# Mutating a minibinder against cyclic pyranopterin monophosphate synthase

The target was cyclic pyranopterin monophosphate synthase: MSDPQGDAPQLTHFVGGQPRMVDVSAKAPTTRTARAEAWVLLPPESRAALLAGQTPKGDPLSVARLAGLAGSKRTADLIFLCHPIPVTSAEVDVTLKDAGIHITALVKTTAPTGVEMEALTAVTVAALNVYDMLKATSKAIEVSGVRLLSKTGGKSGDYQAAERPPQP

The starting design was an 80-residue minibinder: SLLGGVYSEELEKLLDLAKKIDPDLHKAAMEVIKQNDPKSAKALFALAQFLEDAGKTEEANRLREIAIRVEESFARKMAQ

A model of the two together, with the target as the first chain:
């Protein structure tokens, strides 16, 4: 089996207990997108402190946006089997809602592989930064609901997650 | 004053370079920097690491030197 190294990122899959790299060297780069979400569920005291501006470390929403974007660029450092992917566009939205903070990320690339892990990393890192900045207000803060919402541009077709029931 | 008085024409040029290369990251970093408190230095360090990853090592080092001065300036203010 010939595998011309150096053209495209190769991801390993386990088949029969052995790692196997997928050769994508003949695969043309396409525009790929991925959207992901996460929630940081806030007890009432944490939500109240945020609304009153009583957050000792400053504005968690702006920090989470920056941290999520910066973190997504480190996905290959964090996820053992991911290769570096040139992200061409990324947006991280961090919004206060009734149940807590809702985070979404939209990541785009032109590459022979998708960016779902970059989107998932973005929202997870953003969520952890919200947690860190608000943790003095409560130990009951919960990171929840991390999932892929959609992806486009892959050979296997597009994906769209089913509608989620309202958060508790 | 902005960034404890460290804001300069040199810093503006480095921030403009970051914006040209990655406008999304630059926009998010500026949201933190504009809060004008100790975490501004962390945002500058994040931009410096990005510049280094993009092959702009001299510019990254200059931005780190500025970030250290910003960090020191806020540390001095907090000690007063």
């Amino acid at each position: 089996m010939s595998d011309p190294q150096g053209d495209a990122p190769q991801l390993t899959h386990f088949v029969g207990g052995q790692p196997r790299m997928v050769d994508v060297s003949a695969k043309a780069p396409t525009t790929r997108t991925a959207r992901a979400e996460a929630w940081v569920l806030l007890p009432p005291e944490s939500r109240a402190a945020l609304l009153a501006g009583q957050t000792p470390k400053g504005d968690p929403l702006s920090v989470a946006r920056l941290a999520g974007l910066a973190g997504s660029k480190r996905t290959a450092d964090l996820i053992f089997l991911c290769h570096p992917i040139p992200v061409t566009s990324a947006e991280v939205d961090v919004t206060l809602k009734d149940a807590g903070i809702h985070i979404t990320a939209l990541v785009k690339t032109t590459a022979p592989t998708g960016v779902e892990m970059e989107a998932l990393t973005a929202v997870t890192v953003a969520a952890l930064n919200v947690y860190d900045m608000l943790k003095a207000t409560s130990k009951a803060i919960e990171v929840s609901g991390v999932r892929l919402l959609s992806k486009t541009g892959g050979k296997s077709g597009d994906y769209q997650a089913a509608e989620r029931p309202p958060q508790p | 004053s902005l960034l404890g008085g460290v804001y300069s024409e040199e810093l503006e040029k480095l921030l403009d370079l970051a914006k040209k290369i990655d406008p999304d990251l630059h926009k998010a970093a500026m949201e933190v920097i504009k809060q004008n408190d100790p975490k501004s230095a962390k945002a500058l360090f994040a931009l410096a690491q990005f510049l280094e990853d993009a092959g702009k090592t001299e510019e990254a080092n200059r931005l780190r030197e500025i970030a250290i001065r910003v960090e020191e300036s806020f540390a001095r203010k907090m000690a007063q």

The site centered on a helical stretch of the target, where nonpolar V63, L66, L69 and A70 lay among polar S62 and positively charged R65, K73 and R74. The target's K57–D59 loop and a strand carrying A90 bordered it. The binder faced this surface mainly with helices 2 and 3.

Structures and outcomes alike were computed, not measured, with each effect judged by comparing predicted interfaces. Every variant was made from, and compared with, the best binder so far, called the working design.

## L25Y and K39N

Binder L25, in helix 2, rested against target L69, A70 and K73, while K39, in helix 3, lay against target V63. The double mutant far outperformed the start in silico and became the working design.

Y25 kept the leucine's contacts and added target L66. N39 stayed against target V63 and hydrogen-bonded to the backbone of target K57, a job suited to a short amide. Elsewhere, binder F50 met target K73, while Q35 lost a hydrogen bond to target S62 and D53 a salt bridge to target R74. Either mutation could have driven the gain.

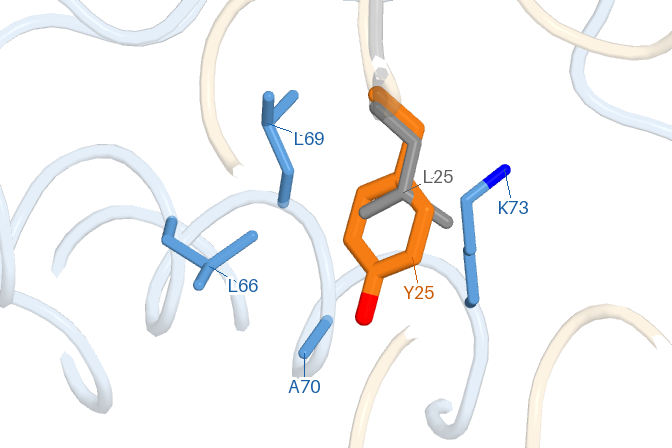
L25Y beside target L66, L69, A70 and K73, with the old side chain gray, the new one orange and target residues blue. In every panel, a dashed line is a polar contact in that particular model; the text counts only contacts that most of the models share.

## Y25M, E31D, A43M and F50W

In binder helix 2, Y25 covered the nonpolar patch and E31 formed a salt bridge with target R65. In helix 3, A43 grazed target L66 and F50 leaned on target K73. The calculation strongly disfavored this variant.

It could not be placed reliably on the target, so no new contacts could be read. A shorter acid may have struggled to reach R65, but the other mutations were also suspects.

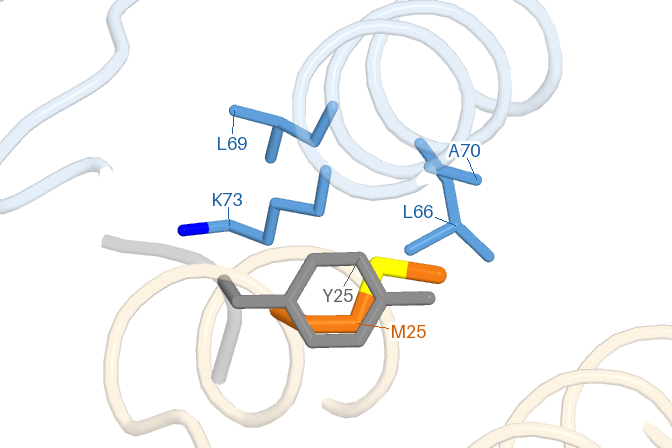
Y25M with target L66, L69, A70 and K73.

## A28W and F50E

Binder A28, in helix 2, sat against target L66, and F50 against target K73. With both replaced, predicted binding was far weaker.

The binding geometry became uncertain. Tryptophan may have been too bulky for a space occupied by a methyl group, although its effect could not be separated from that of the new charge.

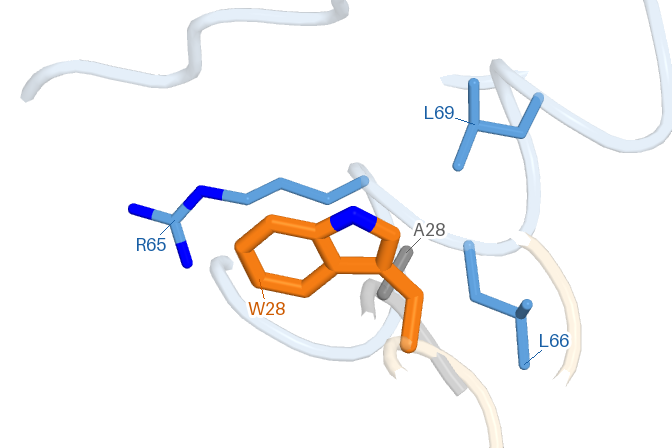
A28W with target R65, L66 and L69.

## D24Y, Y25M, A28D and A43R

Binder D24, in helix 2, hydrogen-bonded to the backbone of target A90. Y25, A28 and, faintly, A43 all touched target L66. The variant ranked far worse than the working design.

No dependable complex emerged. Placing charges near L66 was plausibly costly, since a charged group sheds water reluctantly and leucine offers no polar partner in return.

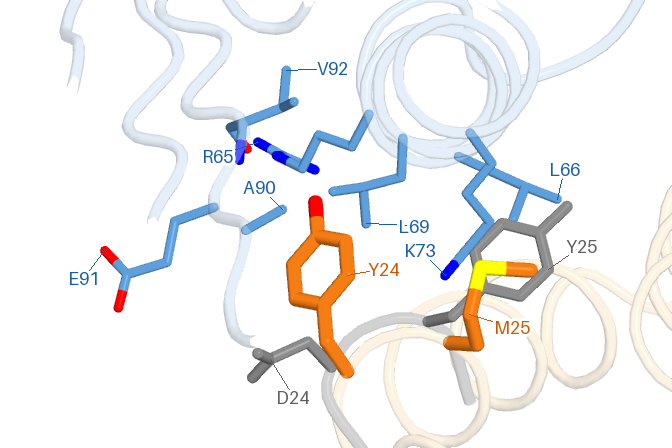
Y25M and D24Y laid onto the working design's pose, with target R65, L66, L69, K73, A90, E91 and V92.

## A29L, Q35M and F50V

In binder helix 2, A29 contacted target L66 and Q35 contacted target D59, while F50 in helix 3 met target K73. Together, these mutations were predicted to impair binding severely.

The binder's placement was unresolved, leaving no contacts to explain the loss. Crowding by the larger residue at position 29 was one possibility.

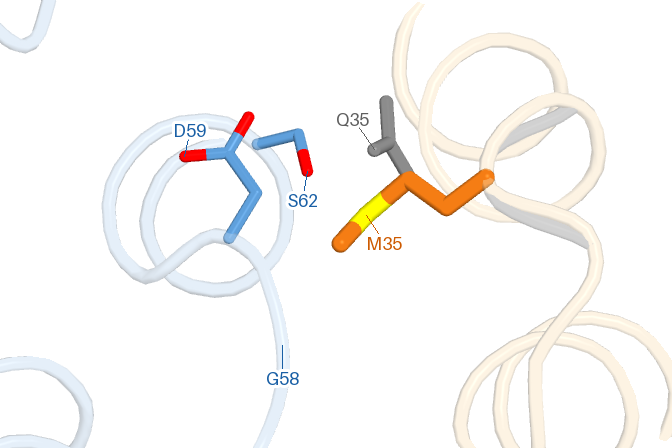
Q35M superimposed on the working design's pose, with target G58, D59 and S62.

## D24E, Q35K and F50L

Binder D24 held the backbone of target A90, Q35 lay against target D59, and F50 against target K73. This combination ranked better and became the working design.

K35 kept the contact with target D59 and added a salt bridge to it. E24 lost the hydrogen bond and only brushed target L69 and A90, and L50 scarcely reached target K73. Pairing lysine with the loop's acid was the likeliest benefit, though it was not tested alone.

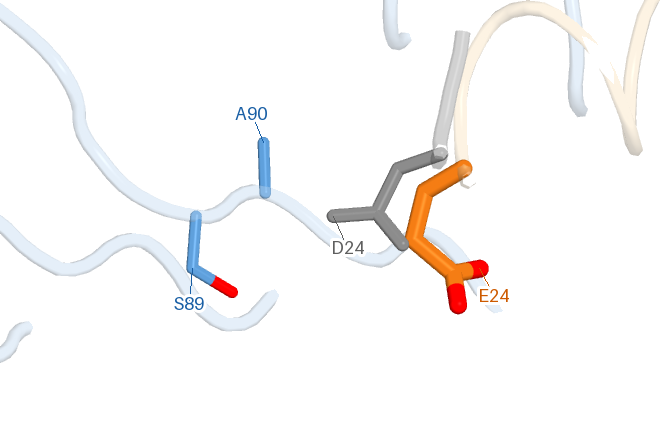
D24E with target S89 and A90.

## S8G, Y25L and K27E

Binder S8, in a loop, and K27, in helix 2, had no persistent target contacts, whereas Y25 touched target L66, L69, A70 and K73. Predicted binding was essentially unchanged, and the mutations were not carried forward.

L25 reached the same residues as tyrosine, and E27 formed a salt bridge with target R65. Either leucine served about as well here, or the new bridge offset a loss. This cautioned against crediting the earlier gain to L25Y alone.

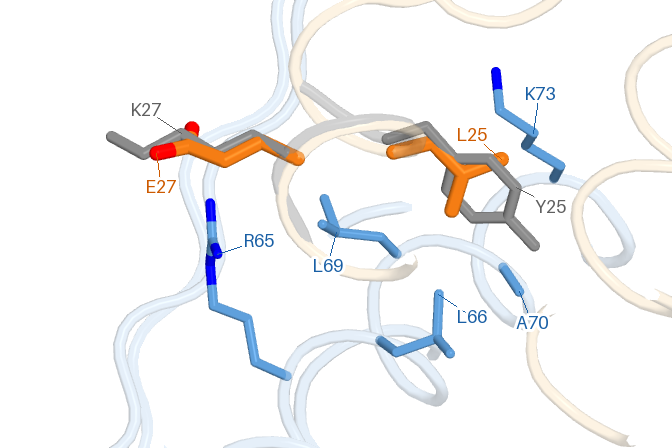
Y25L and K27E with target R65, L66, L69, A70 and K73.

## H26F, K27D, A46F and R76K

None of these binder residues steadily touched the target: H26 and K27 lay in helix 2, A46 in helix 3 and R76 in helix 4. The calculation favored the variant, and all four mutations entered the working design.

F46 now reached target L66 and A70, D27 grazed target R65, and F26 and K76 made no lasting contact. The phenyl ring probably covered nonpolar surface that alanine was too short to reach, although the other mutations may have contributed.

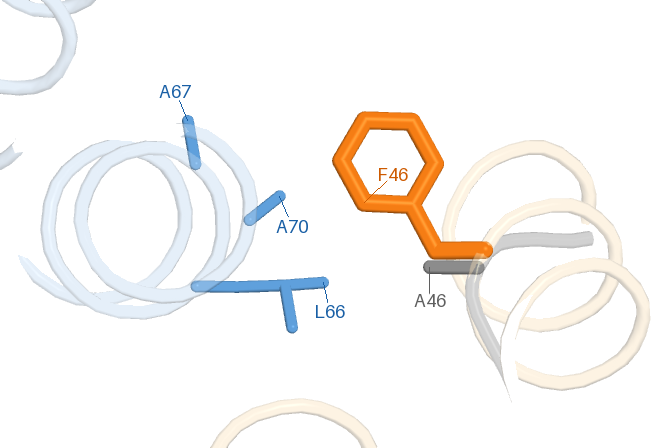
A46F with target L66, A67 and A70.

## D22I, A28L, E31D and N39I

Binder D22, in a loop, formed a salt bridge with target K73, as E31 did with target R65. A28 nestled against target R65 and L66, and N39 bonded to the backbone of target K57. The variant underperformed by a wide margin in silico.

Both bridges and the hydrogen bond disappeared. I39 lay against target V63 and M133, and L28 shifted to target L69. Binder Y25 lost target L66 and A70, while F46 gained target L69 and L50 gained target K73. The rearranged nonpolar contacts apparently could not replace what was lost.

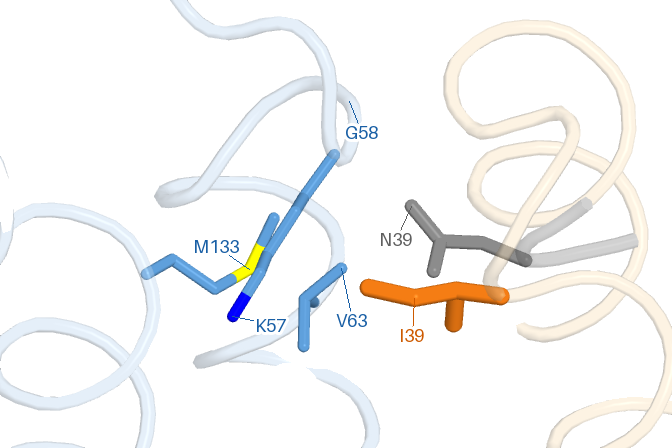
N39I with target K57, G58, V63 and M133.

## D27W, A28V, V32N and K35S

Along binder helix 2, D27 skimmed target R65, A28 met target R65 and L66, V32 covered target S62, V63 and L66, and K35 paired with target D59. Predicted binding was much weaker after these mutations.

W27 and S35 made no steady contact, V28 added target L69, and binder N39 slipped off target V63. N32 hydrogen-bonded to target S62 and the V63 backbone but left L66. New hydrogen bonds seemingly did not repay the lost nonpolar contact and salt bridge.

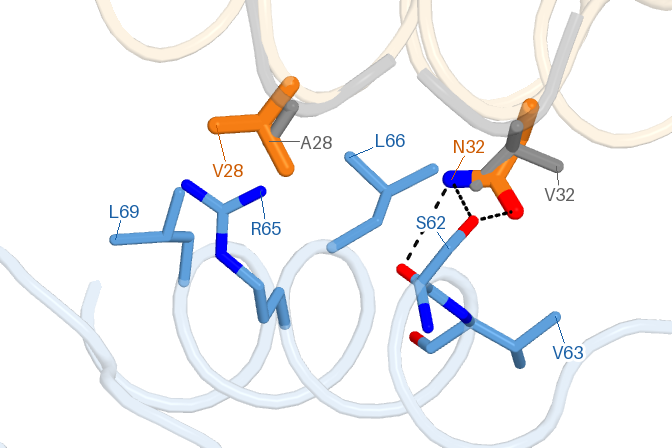
V32N and A28V with target S62, V63, R65, L66 and L69.

## S8A, F46V and Q49E

Binder S8 had no stable partner on the target. In helix 3, F46 spanned target L66 and A70, and Q49 lightly touched target R74. The resulting design ranked far worse.

V46 retained target L66 but lost A70, and E49 formed no lasting contact despite its complementary charge. The shorter reach at position 46 was a likely cause, though not an isolated one.

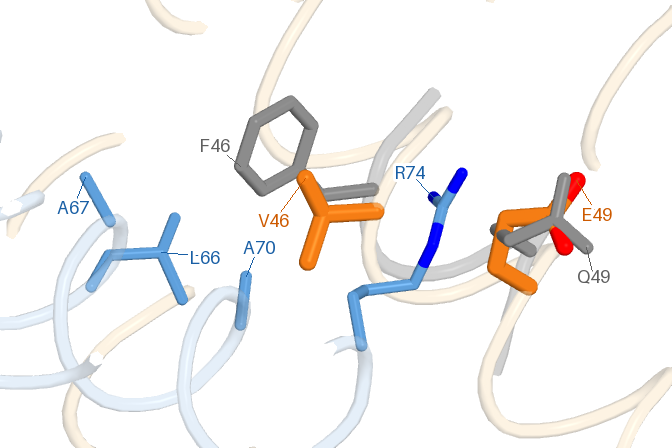
F46V and Q49E with target L66, A67, A70 and R74.

## D27W, V32Q and N39L

Binder D27 brushed target R65, V32 fitted against target S62, V63 and L66, and N39 engaged target K57 and V63. This set was heavily disfavored by the calculation.

No trustworthy arrangement was predicted, so only chemistry suggested reasons. Glutamine brought a longer, polar side chain to a largely nonpolar spot, and leucine lacked the amide for bonding to the target's backbone.

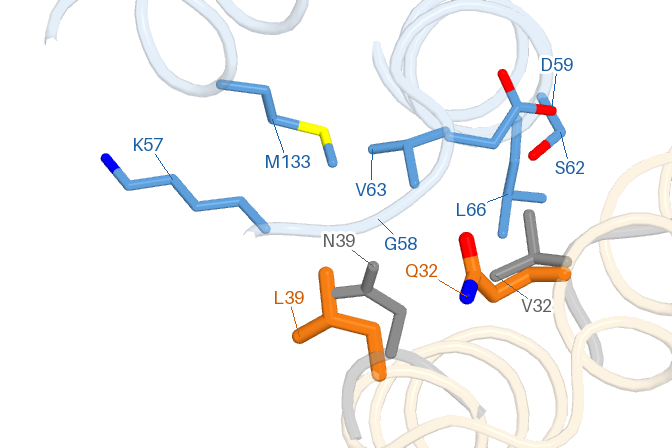
N39L and V32Q overlaid on the working design's pose, with target K57, G58, D59, S62, V63, L66 and M133.

## E24Y, Y25W and A28D

Binder E24 made glancing contacts with target R65, L69, A90 and E91, Y25 covered the nonpolar patch, and A28 adjoined target R65 and L66. In silico, the variant greatly underperformed the working design.

Its position on the target was uncertain. Aspartate near target L66 may again have been costly, or the larger rings may not have fitted.

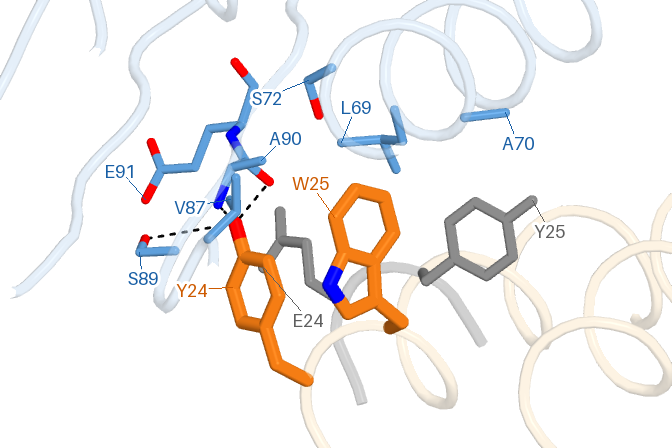
Y25W and E24Y with target L69, A70, S72, V87, S89, A90 and E91.

## Y25W and K35E

Binder Y25 lay across target L66, L69, A70 and K73, and K35 formed the salt bridge with target D59. The pair of mutations was predicted to impair binding sharply.

W25 lost target L69 while keeping the other contacts, and E35 disengaged. Repulsion between E35 and target D59 was a reasonable explanation, possibly compounded by a poorer fit of tryptophan.

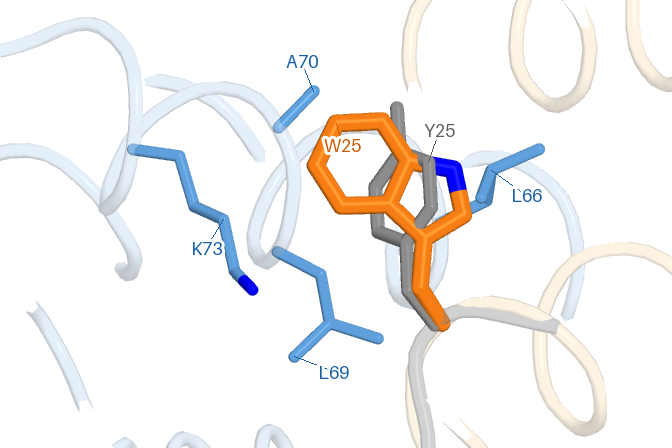
Y25W with target L66, L69, A70 and K73.

## Y25I, V32I and F46V

Binder Y25, V32 and F46 all converged on target L66, and Y25 and F46 also shared target A70. Although every replacement was hydrophobic, the variant ranked far worse.

I32 preserved valine's contacts, but I25 lost target L66 and A70, and V46 also lost A70. Reach and shape therefore seemed to matter beyond hydrophobicity. Isoleucine and valine also branch close to the backbone, which tends to suit helices less well.

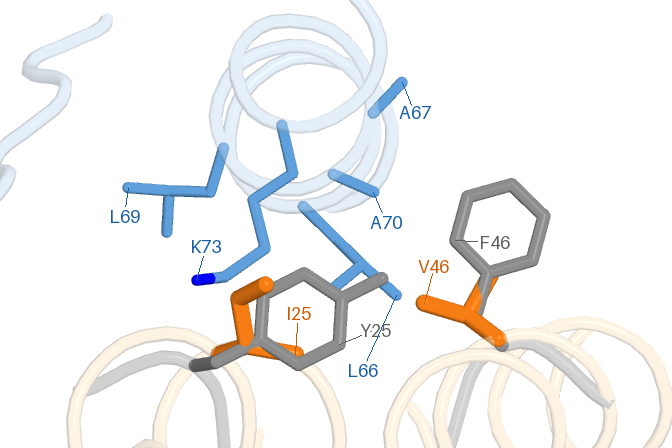
Y25I and F46V with target L66, A67, L69, A70 and K73.

## D22E, D27A, E31A and V32A

Binder D22 paired with target K73 and E31 with target R65, which D27 also grazed. V32 sat against target S62, V63 and L66. Predicted binding was far weaker for this variant.

E22 kept its salt bridge, but the alanines made only faint contacts and the bridge to target R65 vanished. Binder K35 also lost target D59, and N39 lost target V63, suggesting that trimming helix 2 loosened the neighboring interface.

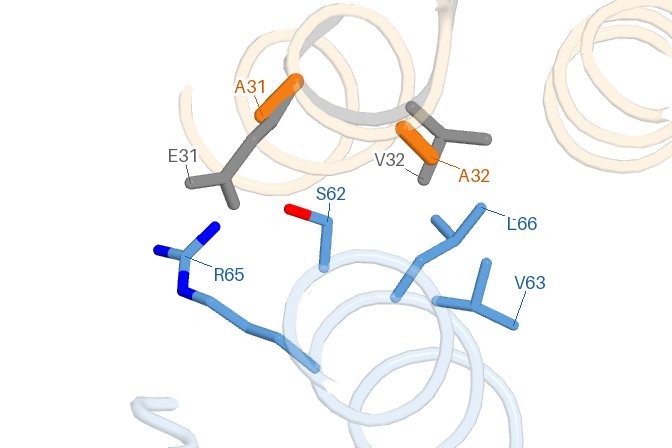
V32A and E31A with target S62, V63, R65 and L66.

## The final design

The best design overall was the one produced by adding H26F, K27D, A46F and R76K to the earlier L25Y, K39N, D24E, Q35K and F50L. It ranked far better than the start, and its interface was predicted with confidence.

Its sequence was: SLLGGVYSEELEKLLDLAKKIDPEYFDAAMEVIKKNDPNSAKALFFLAQLLEDAGKTEEANRLREIAIRVEESFAKKMAQ

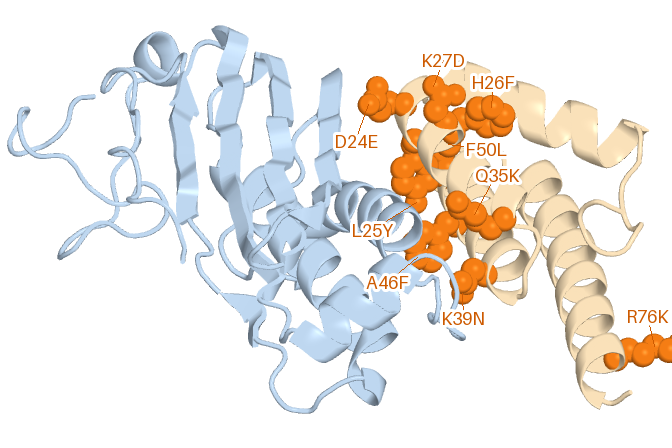
The final complex, with the target pale blue, the binder pale orange and side chains that differ from the start as orange spheres.

## What this target wants from a binder

The predictions favored close nonpolar coverage of target L66 and A70. On the binder, that meant tyrosine at position 25 (or perhaps leucine), phenylalanine at 46, valine at 32, and small alanines at 28 and 29.

Around this core, they favored matched polar partners: binder D22 for target K73, binder E31 for target R65, binder K35 for target D59, and the amide of binder N39 for the backbone of target K57.

The calculation disfavored variants with larger or charged residues at binder position 28, leucine at 29, polar residues or alanine at 32, valine at 46, or methionine, isoleucine or tryptophan at 25. It also disfavored those that broke the surrounding polar pairs. Because mutations always came in groups, each of these preferences remained an inference from combinations.